The target is a DUF464-containing protein from Allobaculum stercoricanis.

Target sequence: MIRIKVQTKESEIDTIEISGHAMSGPYGQDLVCAGVSAIALSSLNAMDELYPNCCEMSASQNKILIKVVKNSRSVQDVLNFLCTQLDMMMRSYPDHIQLDKR

Starting binder: GPFVDISDFDFSDPKLLKFLKKLKFTQYMIYKKFQAKIEEEEEEAEEEGDEEEAEEAEEAAEAAKIVFEQQLRMILMMLKKAEEAQ

The predicted pose of the binder on its target:
Amino acid sequence: MIRIKVQTKESEIDTIEISGHAMSGPYGQDLVCAGVSAIALSSLNAMDELYPNCCEMSASQNKILIKVVKNSRSVQDVLNFLCTQLDMMMRSYPDHIQLDKR
Amino acid sequence: GPFVDISDFDFSDPKLLKFLKKLKFTQYMIYKKFQAKIEEEEEEAEEEGDEEEAEEAEEAAEAAKIVFEQQLRMILMMLKKAEEAQ
């Protein structure tokens, strides 16, 4: 199961955490993991170029974490775009993705 | 699962090739919907005479385009690897 946790602060995105393992889930988990990784990793790279030092970002074998440090409308728009993409992935693959937004 | 190093995926799997083709089209559709929403917000700001809000919407559209182009580049790279592995 891929787990996506979105924490908000005053209705703005504060933290996005993506975690899980490709080979330890239902059939097709590795394909869904490939798709989520492509979307999330490329988004991190783009944000680092566009808005340096606005987010603390880390990526490891089983976790991707984005934490807003210097907030702006532009940062929120990009993060909302990413969350829209992740939500569509969850709706397309509900057996593989759990998304929790608070 | 490897969230960071996509080279660990089995690119010889024909199901991955099919999945990536679908992912490419899905991401394009999401991008188009997002751009239409920003364009609507820009039009509303212009009607209210809020030049700063209209400029912020235009900047957001450009940022989303750059993010989408990076995503597309990665998906195309993975598609190329999957096609070569067939």
């Amino acid at each position: 199961m891929i787990r996506i946790k979105v924490q908000t602060k005053e209705s703005e995105i504060d933290t996005i955490e993506i975690s899980g393992h490709a080979m330890s889930g239902p059939y097709g988990q590795d394909l869904v993991c490939a798709g989520v990784s492509a979307i999330a990793l490329s988004s991190l790279n783009a944000m680092d170029e566009l808005y340096p030092n606005c987010c603390e970002m880390s990526a490891s074998q089983n976790k991707i974490l984005i934490k807003v440090v210097k907030n702006s409308r532009s940062v929120q728009d990009v993060l909302n775009f990413l969350c829209t993409q992740l939500d569509m992935m969850m709706r397309s693959y509900p057996d593989h993705i759990q998304l929790d937004k608070r | 699962g490897p969230f960071v190093d996509i080279s660990d995926f089995d690119f010889s799997d024909p199901k991955l090739l099919k999945f990536l083709k679908k992912l490419k089209f899905t991401q394009y559709m999401i991008y188009k919907k997002f751009q239409a929403k920003i364009e609507e917000e820009e039009e509303e700001a212009e009607e209210e005479g809020d030049e700063e809000e209209a400029e912020e919407a235009e900047e957001a559209a450009e940022a989303a385009k750059i993010v989408f182009e990076q995503q597309l580049r990665m998906i195309l790279m993975m598609l190329k690897k999957a096609e070569e592995a067939q």

Every structure and binding outcome described here was computed, and none was measured.

The first round made D8N in a binder loop, where Asp8 had no lasting contact with the target. Computed binding went down, and the starting design was kept. Asn8 found no partner either, and the binder's Lys15 stopped packing against target Tyr27. The contacts do not clearly explain the decline.

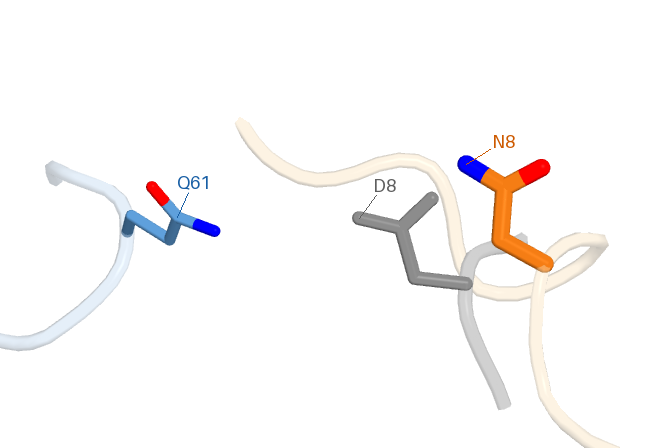
D8N near target Gln61, with the old side chain gray, the new one orange and the target's residues blue. In every panel, a dashed line is a polar contact in that particular model; the discussion ignores those that don't recur across predictions.

Round two tried K15E in the binder's first helix, where Lys15 packed against and hydrogen-bonded to target Tyr27. The substitution was expected to enhance affinity and was carried forward. Glu15 only grazed target Tyr27 and Leu31, so the lysine's contacts were evidently dispensable. The reversed charge may have mattered, but no new interaction accounted for the gain.

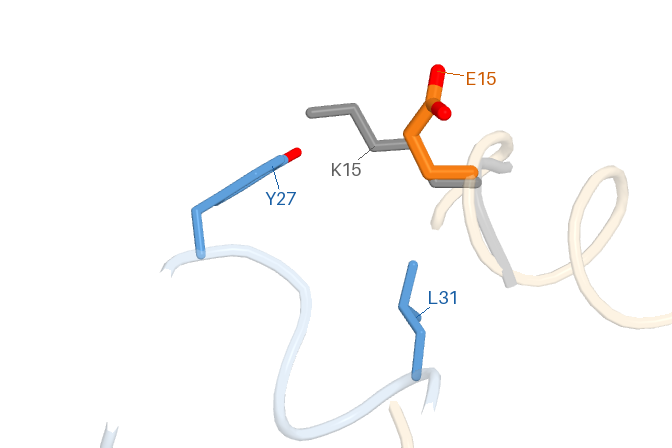
K15E with target Tyr27 and Leu31.

Further along that helix, F34L replaced a ring that rested against target Phe81. The variant was a far poorer predicted binder and was dropped. It could not be placed reliably on the target. Leucine is hydrophobic too, but it probably lacked the reach and flat face that suit an aromatic neighbor.

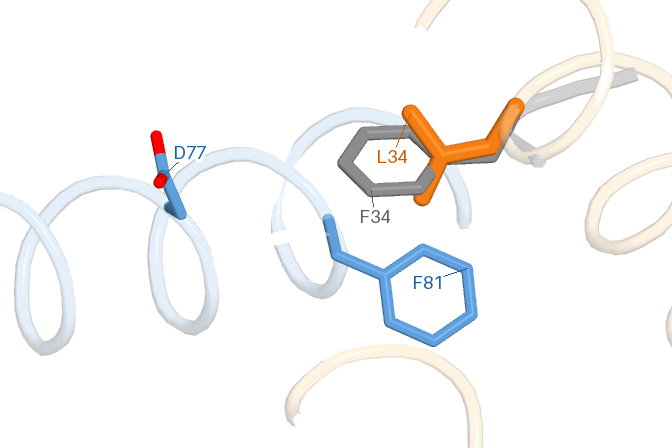
F34L with target Asp77 and Phe81.

Round four made the opposite exchange, L23F, at a first-helix leucine that touched target Met89. Computed binding rose sharply, and this became the best design so far. Phe23 kept Met89 and also reached target Gly35 and Ile39. Elsewhere, binder Phe34 gained target Thr84, Met74 gained Ser42 and Met78 gained Ala38. Glycine leaves room on a helix surface, and the larger ring likely filled it.

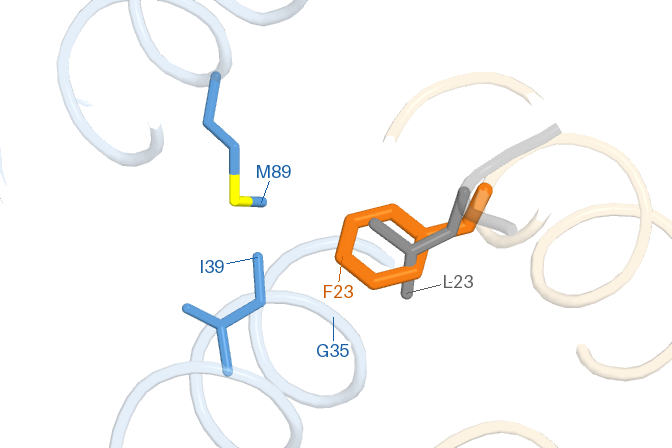
L23F with target Gly35, Ile39 and Met89.

Next came E15D and Y31K together. In the binder's first helix, Glu15 brushed target Leu31, while Tyr31 lay against target Phe81. The pair was predicted to destabilize the complex severely and was discarded. No dependable binding arrangement emerged. Trading an aromatic contact for a charge beside Phe81 is a plausible cause, although the two effects could not be separated.

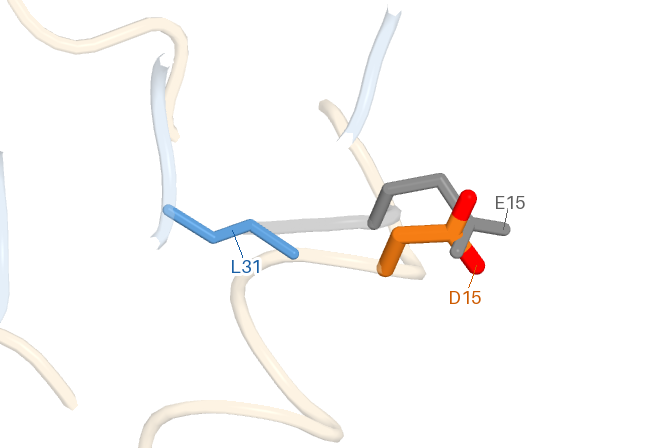
E15D with target Leu31.

Round six tested F19V, at a first-helix residue that packed against target Leu31, Val32 and Tyr93. This was expected to reduce affinity greatly, so Phe19 stayed. The model no longer settled on a convincing complex. A short, branched valine probably could not span the hydrophobic patch that the ring had covered.

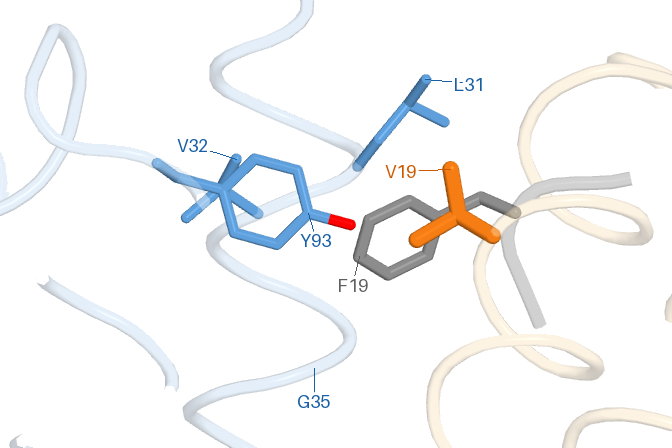
F19V with target Leu31, Val32, Gly35 and Tyr93.

Round seven combined F19L, at the same patch, with F3Y in the binder's N-terminal loop. Phe3 nestled among target Ile18, Ser19, Gly20, Val36, Ser37, Asn62 and Ile64. Computed binding fell steeply, and neither substitution was kept. The binder's placement was again uncertain. Leucine may have underfilled the patch, as valine seemed to, or the tyrosine hydroxyl may have suited its enclosed site badly.

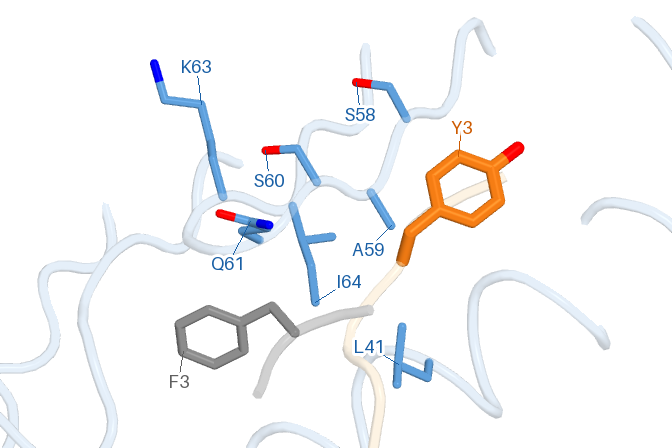
F3Y laid onto the earlier design's pose, with target Leu41, Ala59, Ser60, Gln61 and Ile64.

The following round paired E15I with M78R. Binder Glu15 had only its light touch on target Leu31, while Met78, in the second helix, packed against target Ala34 and Ala38. The result was a much poorer predicted binder and was set aside. Ile15 met target Tyr27, but Arg78 held no stable contact, and the binder shifted. Its Thr26 and Ile30 picked up contacts around target Phe81, Thr84 and Met88, while its Val4 lost Ala59 and Ser60 and its Phe9 lost Cys33. Arginine may have been unwelcome over the nonpolar alanines, though it was not tested alone.

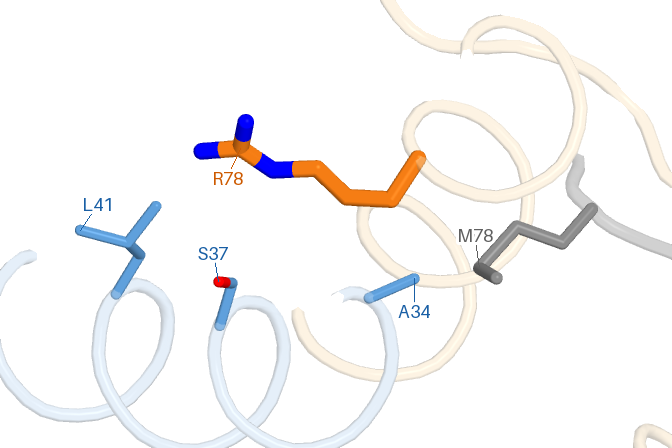
M78R with target Ala34, Ser37 and Leu41, the old binder laid onto the new pose.

Round nine introduced V4F and A64V. In the binder's N-terminal loop, Val4 lay along target Ala59, Ser60 and Gln61, and in its second helix Ala64 touched target Phe81. Together they were predicted to stabilize the complex greatly, giving a new best design so far. Phe4 occupied a different site, among target Ile18, Ser37, Leu41 and Ile64, while Val64 added target Asp77 and Val78 to its Phe81 contact. Binder Phe34 traded target Thr84 for Asp77 and Asn80, and binder Ile38 also reached Asp77. Burying more nonpolar surface probably helped, but neither substitution could be credited individually.

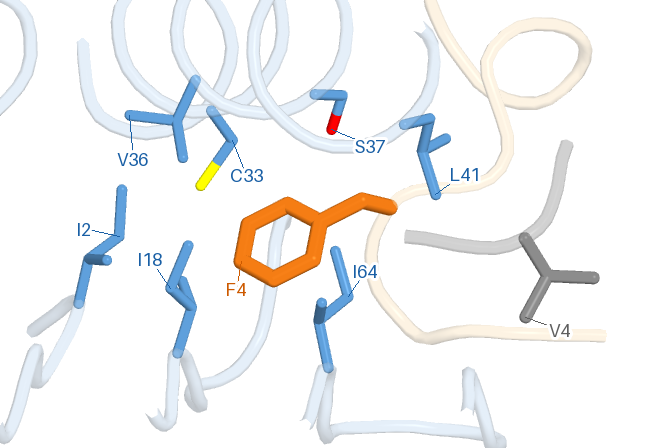
V4F with target Ile18, Ser37, Leu41 and Ile64, the old binder laid onto the new pose.

Round ten made A60G and A63S in the binder's second helix. Ala60 packed against target Arg73 and Asp77, with a backbone hydrogen bond to Ser74, and Ala63 touched target Tyr51. Computed binding was essentially unchanged, and the pair was not adopted. Gly60 kept only the backbone bond, while Ser63 hydrogen-bonded to Tyr51. The changes may have been minor or may have offset each other.

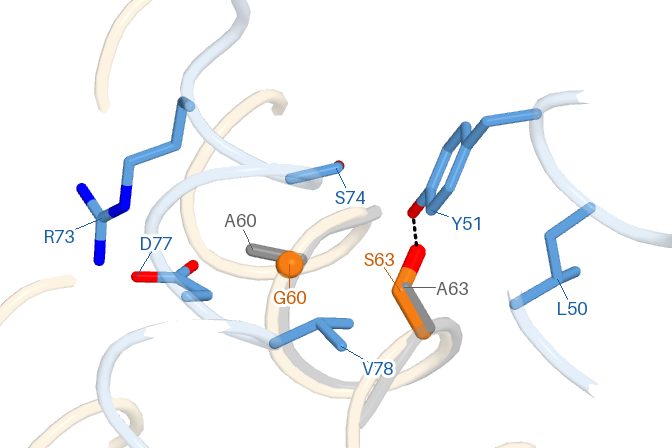
A60G and A63S with target Tyr51, Arg73, Ser74 and Asp77.

Back at the binder's N-terminus, P2L replaced a proline that skimmed target Leu41, Ala59, Ser60 and Gln61. It was expected to leave affinity about where it was, and Pro2 remained. Leu2 packed against Gln61, but leaning on a polar loop residue probably offered little hydrophobic burial.

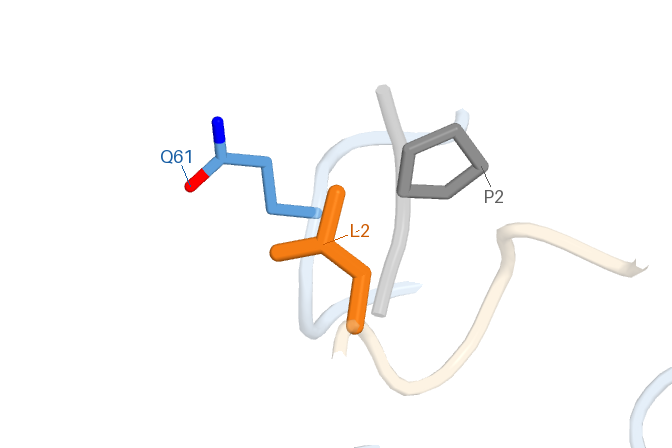
P2L with target Gln61, the old binder laid onto the new pose.

Round twelve tried G1N at the binder's first residue, which made glancing contact with target Ser60. The variant was neither a better nor a poorer predicted binder and was not retained. Asn1 packed against target Gln61 and hydrogen-bonded to its backbone, and binder Phe3 gained target Ile18. At a chain end, such a bond may do little more than replace one with water.

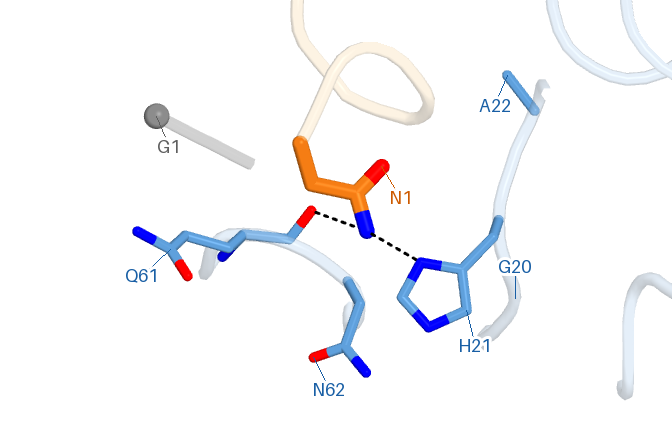
G1N with target Gly20, His21, Ala22, Gln61 and Asn62, the old binder laid onto the new pose.

In the binder's second helix, Q70A shortened a glutamine that rested on target Ala46. Computed binding held steady, and the best design so far stood. Ala70 scarcely reached target Ser42 and Ala46, and binder Val67 also lost Ala46. That packing apparently contributed little.

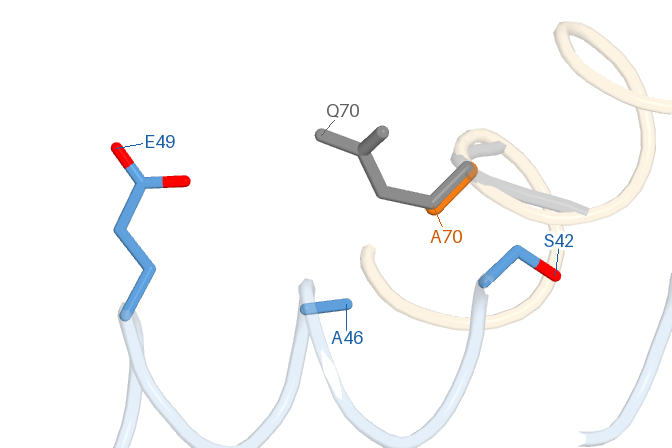
Q70A with target Ser42, Ala46 and Glu49.

Round fourteen joined F4D with I38L. Binder Phe4 sat among target Ile18, Ser37, Leu41 and Ile64, and Ile38, in the first helix, touched target Asp77. The pair was predicted to leave the complex about as stable and was not carried forward. Asp4 lay against target Ala59 and Ser60 and hydrogen-bonded to the Gln61 backbone, while Leu38 only brushed Arg73 and Asp77. Binder Pro2 gained target Ala22 and Cys33, plus a backbone bond to Ser37. The loop seemed to compensate by rearranging, which cautions against attributing the gain in round nine to Phe4 alone.

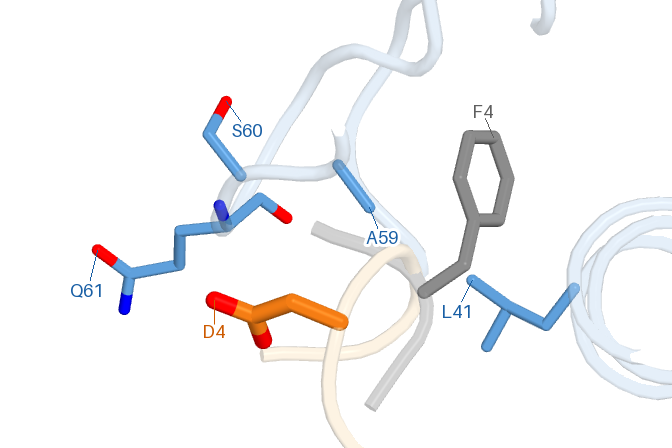
F4D with target Leu41, Ala59, Ser60 and Gln61, the old binder laid onto the new pose.

Next, A60V enlarged the binder alanine that lay against target Arg73 and Asp77 and bonded through its backbone to Ser74. This was expected to reduce affinity, so Ala60 was kept. Val60 retained only Asp77. Binder Glu56 gained a salt bridge to Arg73, but binder Phe34 and Ile38 lost Asp77, and Ile30 lost target Gln85. Since glycine had been tolerated here alongside A63S, the likely problem was bulk where the helices approach closely.

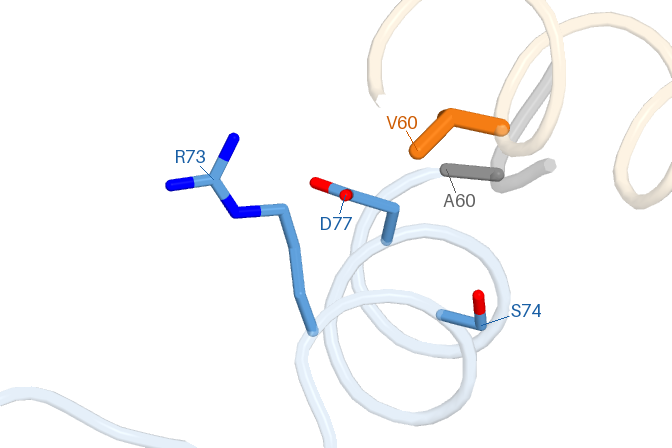
A60V with target Arg73, Ser74 and Asp77.

Round sixteen applied the same enlargement one helical turn away, with A63V at the binder alanine touching target Tyr51. Computed binding hardly moved, and the substitution was left behind. Val63 kept Tyr51 and added target Ser74 and Val78, while binder Ile38 lost target Asp77. This position seemed to have spare room, with little reward for filling it.

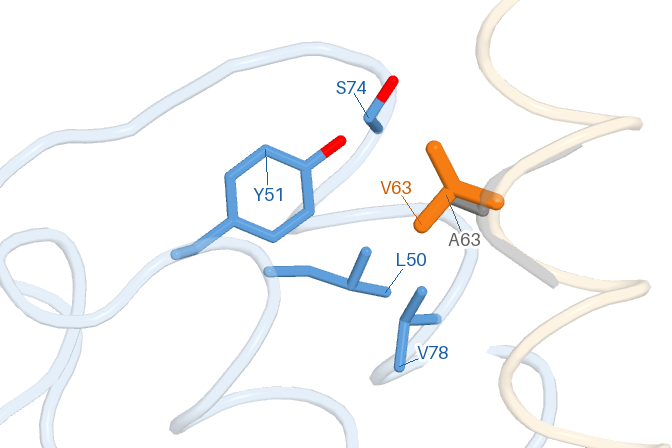
A63V with target Leu50, Tyr51, Ser74 and Val78.

Round seventeen made I6Y in the binder's N-terminal loop, where Ile6 packed against target Leu41. Predicted affinity stayed much the same, and Ile6 was retained. Tyr6 made only faint contact with Leu41, while binder Phe3 gained target Val36. Close packing at position 6 was apparently not essential.

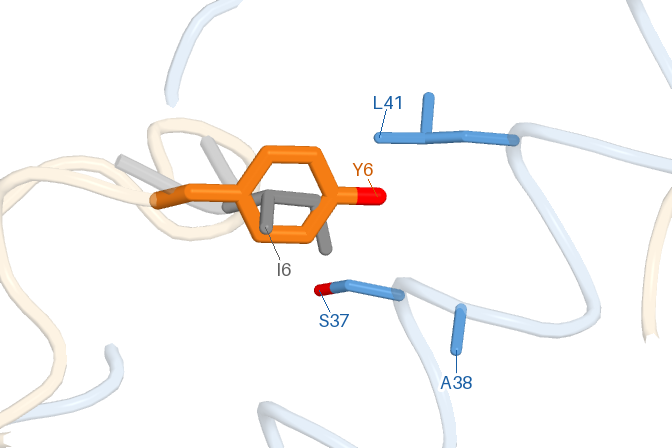
I6Y with target Ser37, Ala38 and Leu41.

The best design overall came from round nine and carried V4F, K15E, L23F and A64V. It was a far better predicted binder than the start, with a confidently modelled interface.

Final binder: GPFFDISDFDFSDPELLKFLKKFKFTQYMIYKKFQAKIEEEEEEAEEEGDEEEAEEAEEAAEAVKIVFEQQLRMILMMLKKAEEAQ

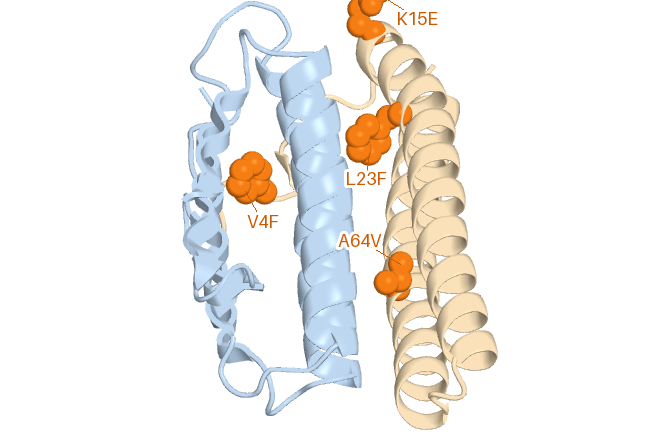
The final complex, with the target pale blue, the binder pale orange and the side chains that differ from the start as orange spheres.

For this target, the predictions favor aromatic side chains along the binder's first helix. The clearest cases are Phe19 over target Leu31, Val32 and Tyr93, Phe23 over Gly35, Ile39 and Met89, and Phe34 against Phe81. Smaller aliphatic residues fared much worse at all three. Binder Phe3, Tyr31 and Met78 also look worth keeping, though each was changed only as part of a pair. The Phe4 and Val64 combination is favored, but position 4 may also accept a polar residue if the loop can rearrange. The modelled hydrogen bonds from binder Gln27 and Gln71 to target Gln85, and the salt bridge from binder Glu41 to target Arg73, went untested.

The predictions also favor a small residue at binder position 60, glutamate over lysine at 15 and aspartate over asparagine at 8, the last two for unclear reasons. Binder positions 1, 2, 6, 63 and 70 appear tolerant. The changes to avoid are shrinking the first helix's rings, crowding position 60 and, more tentatively, placing positive charge against target Phe81 or over Ala34 and Ala38.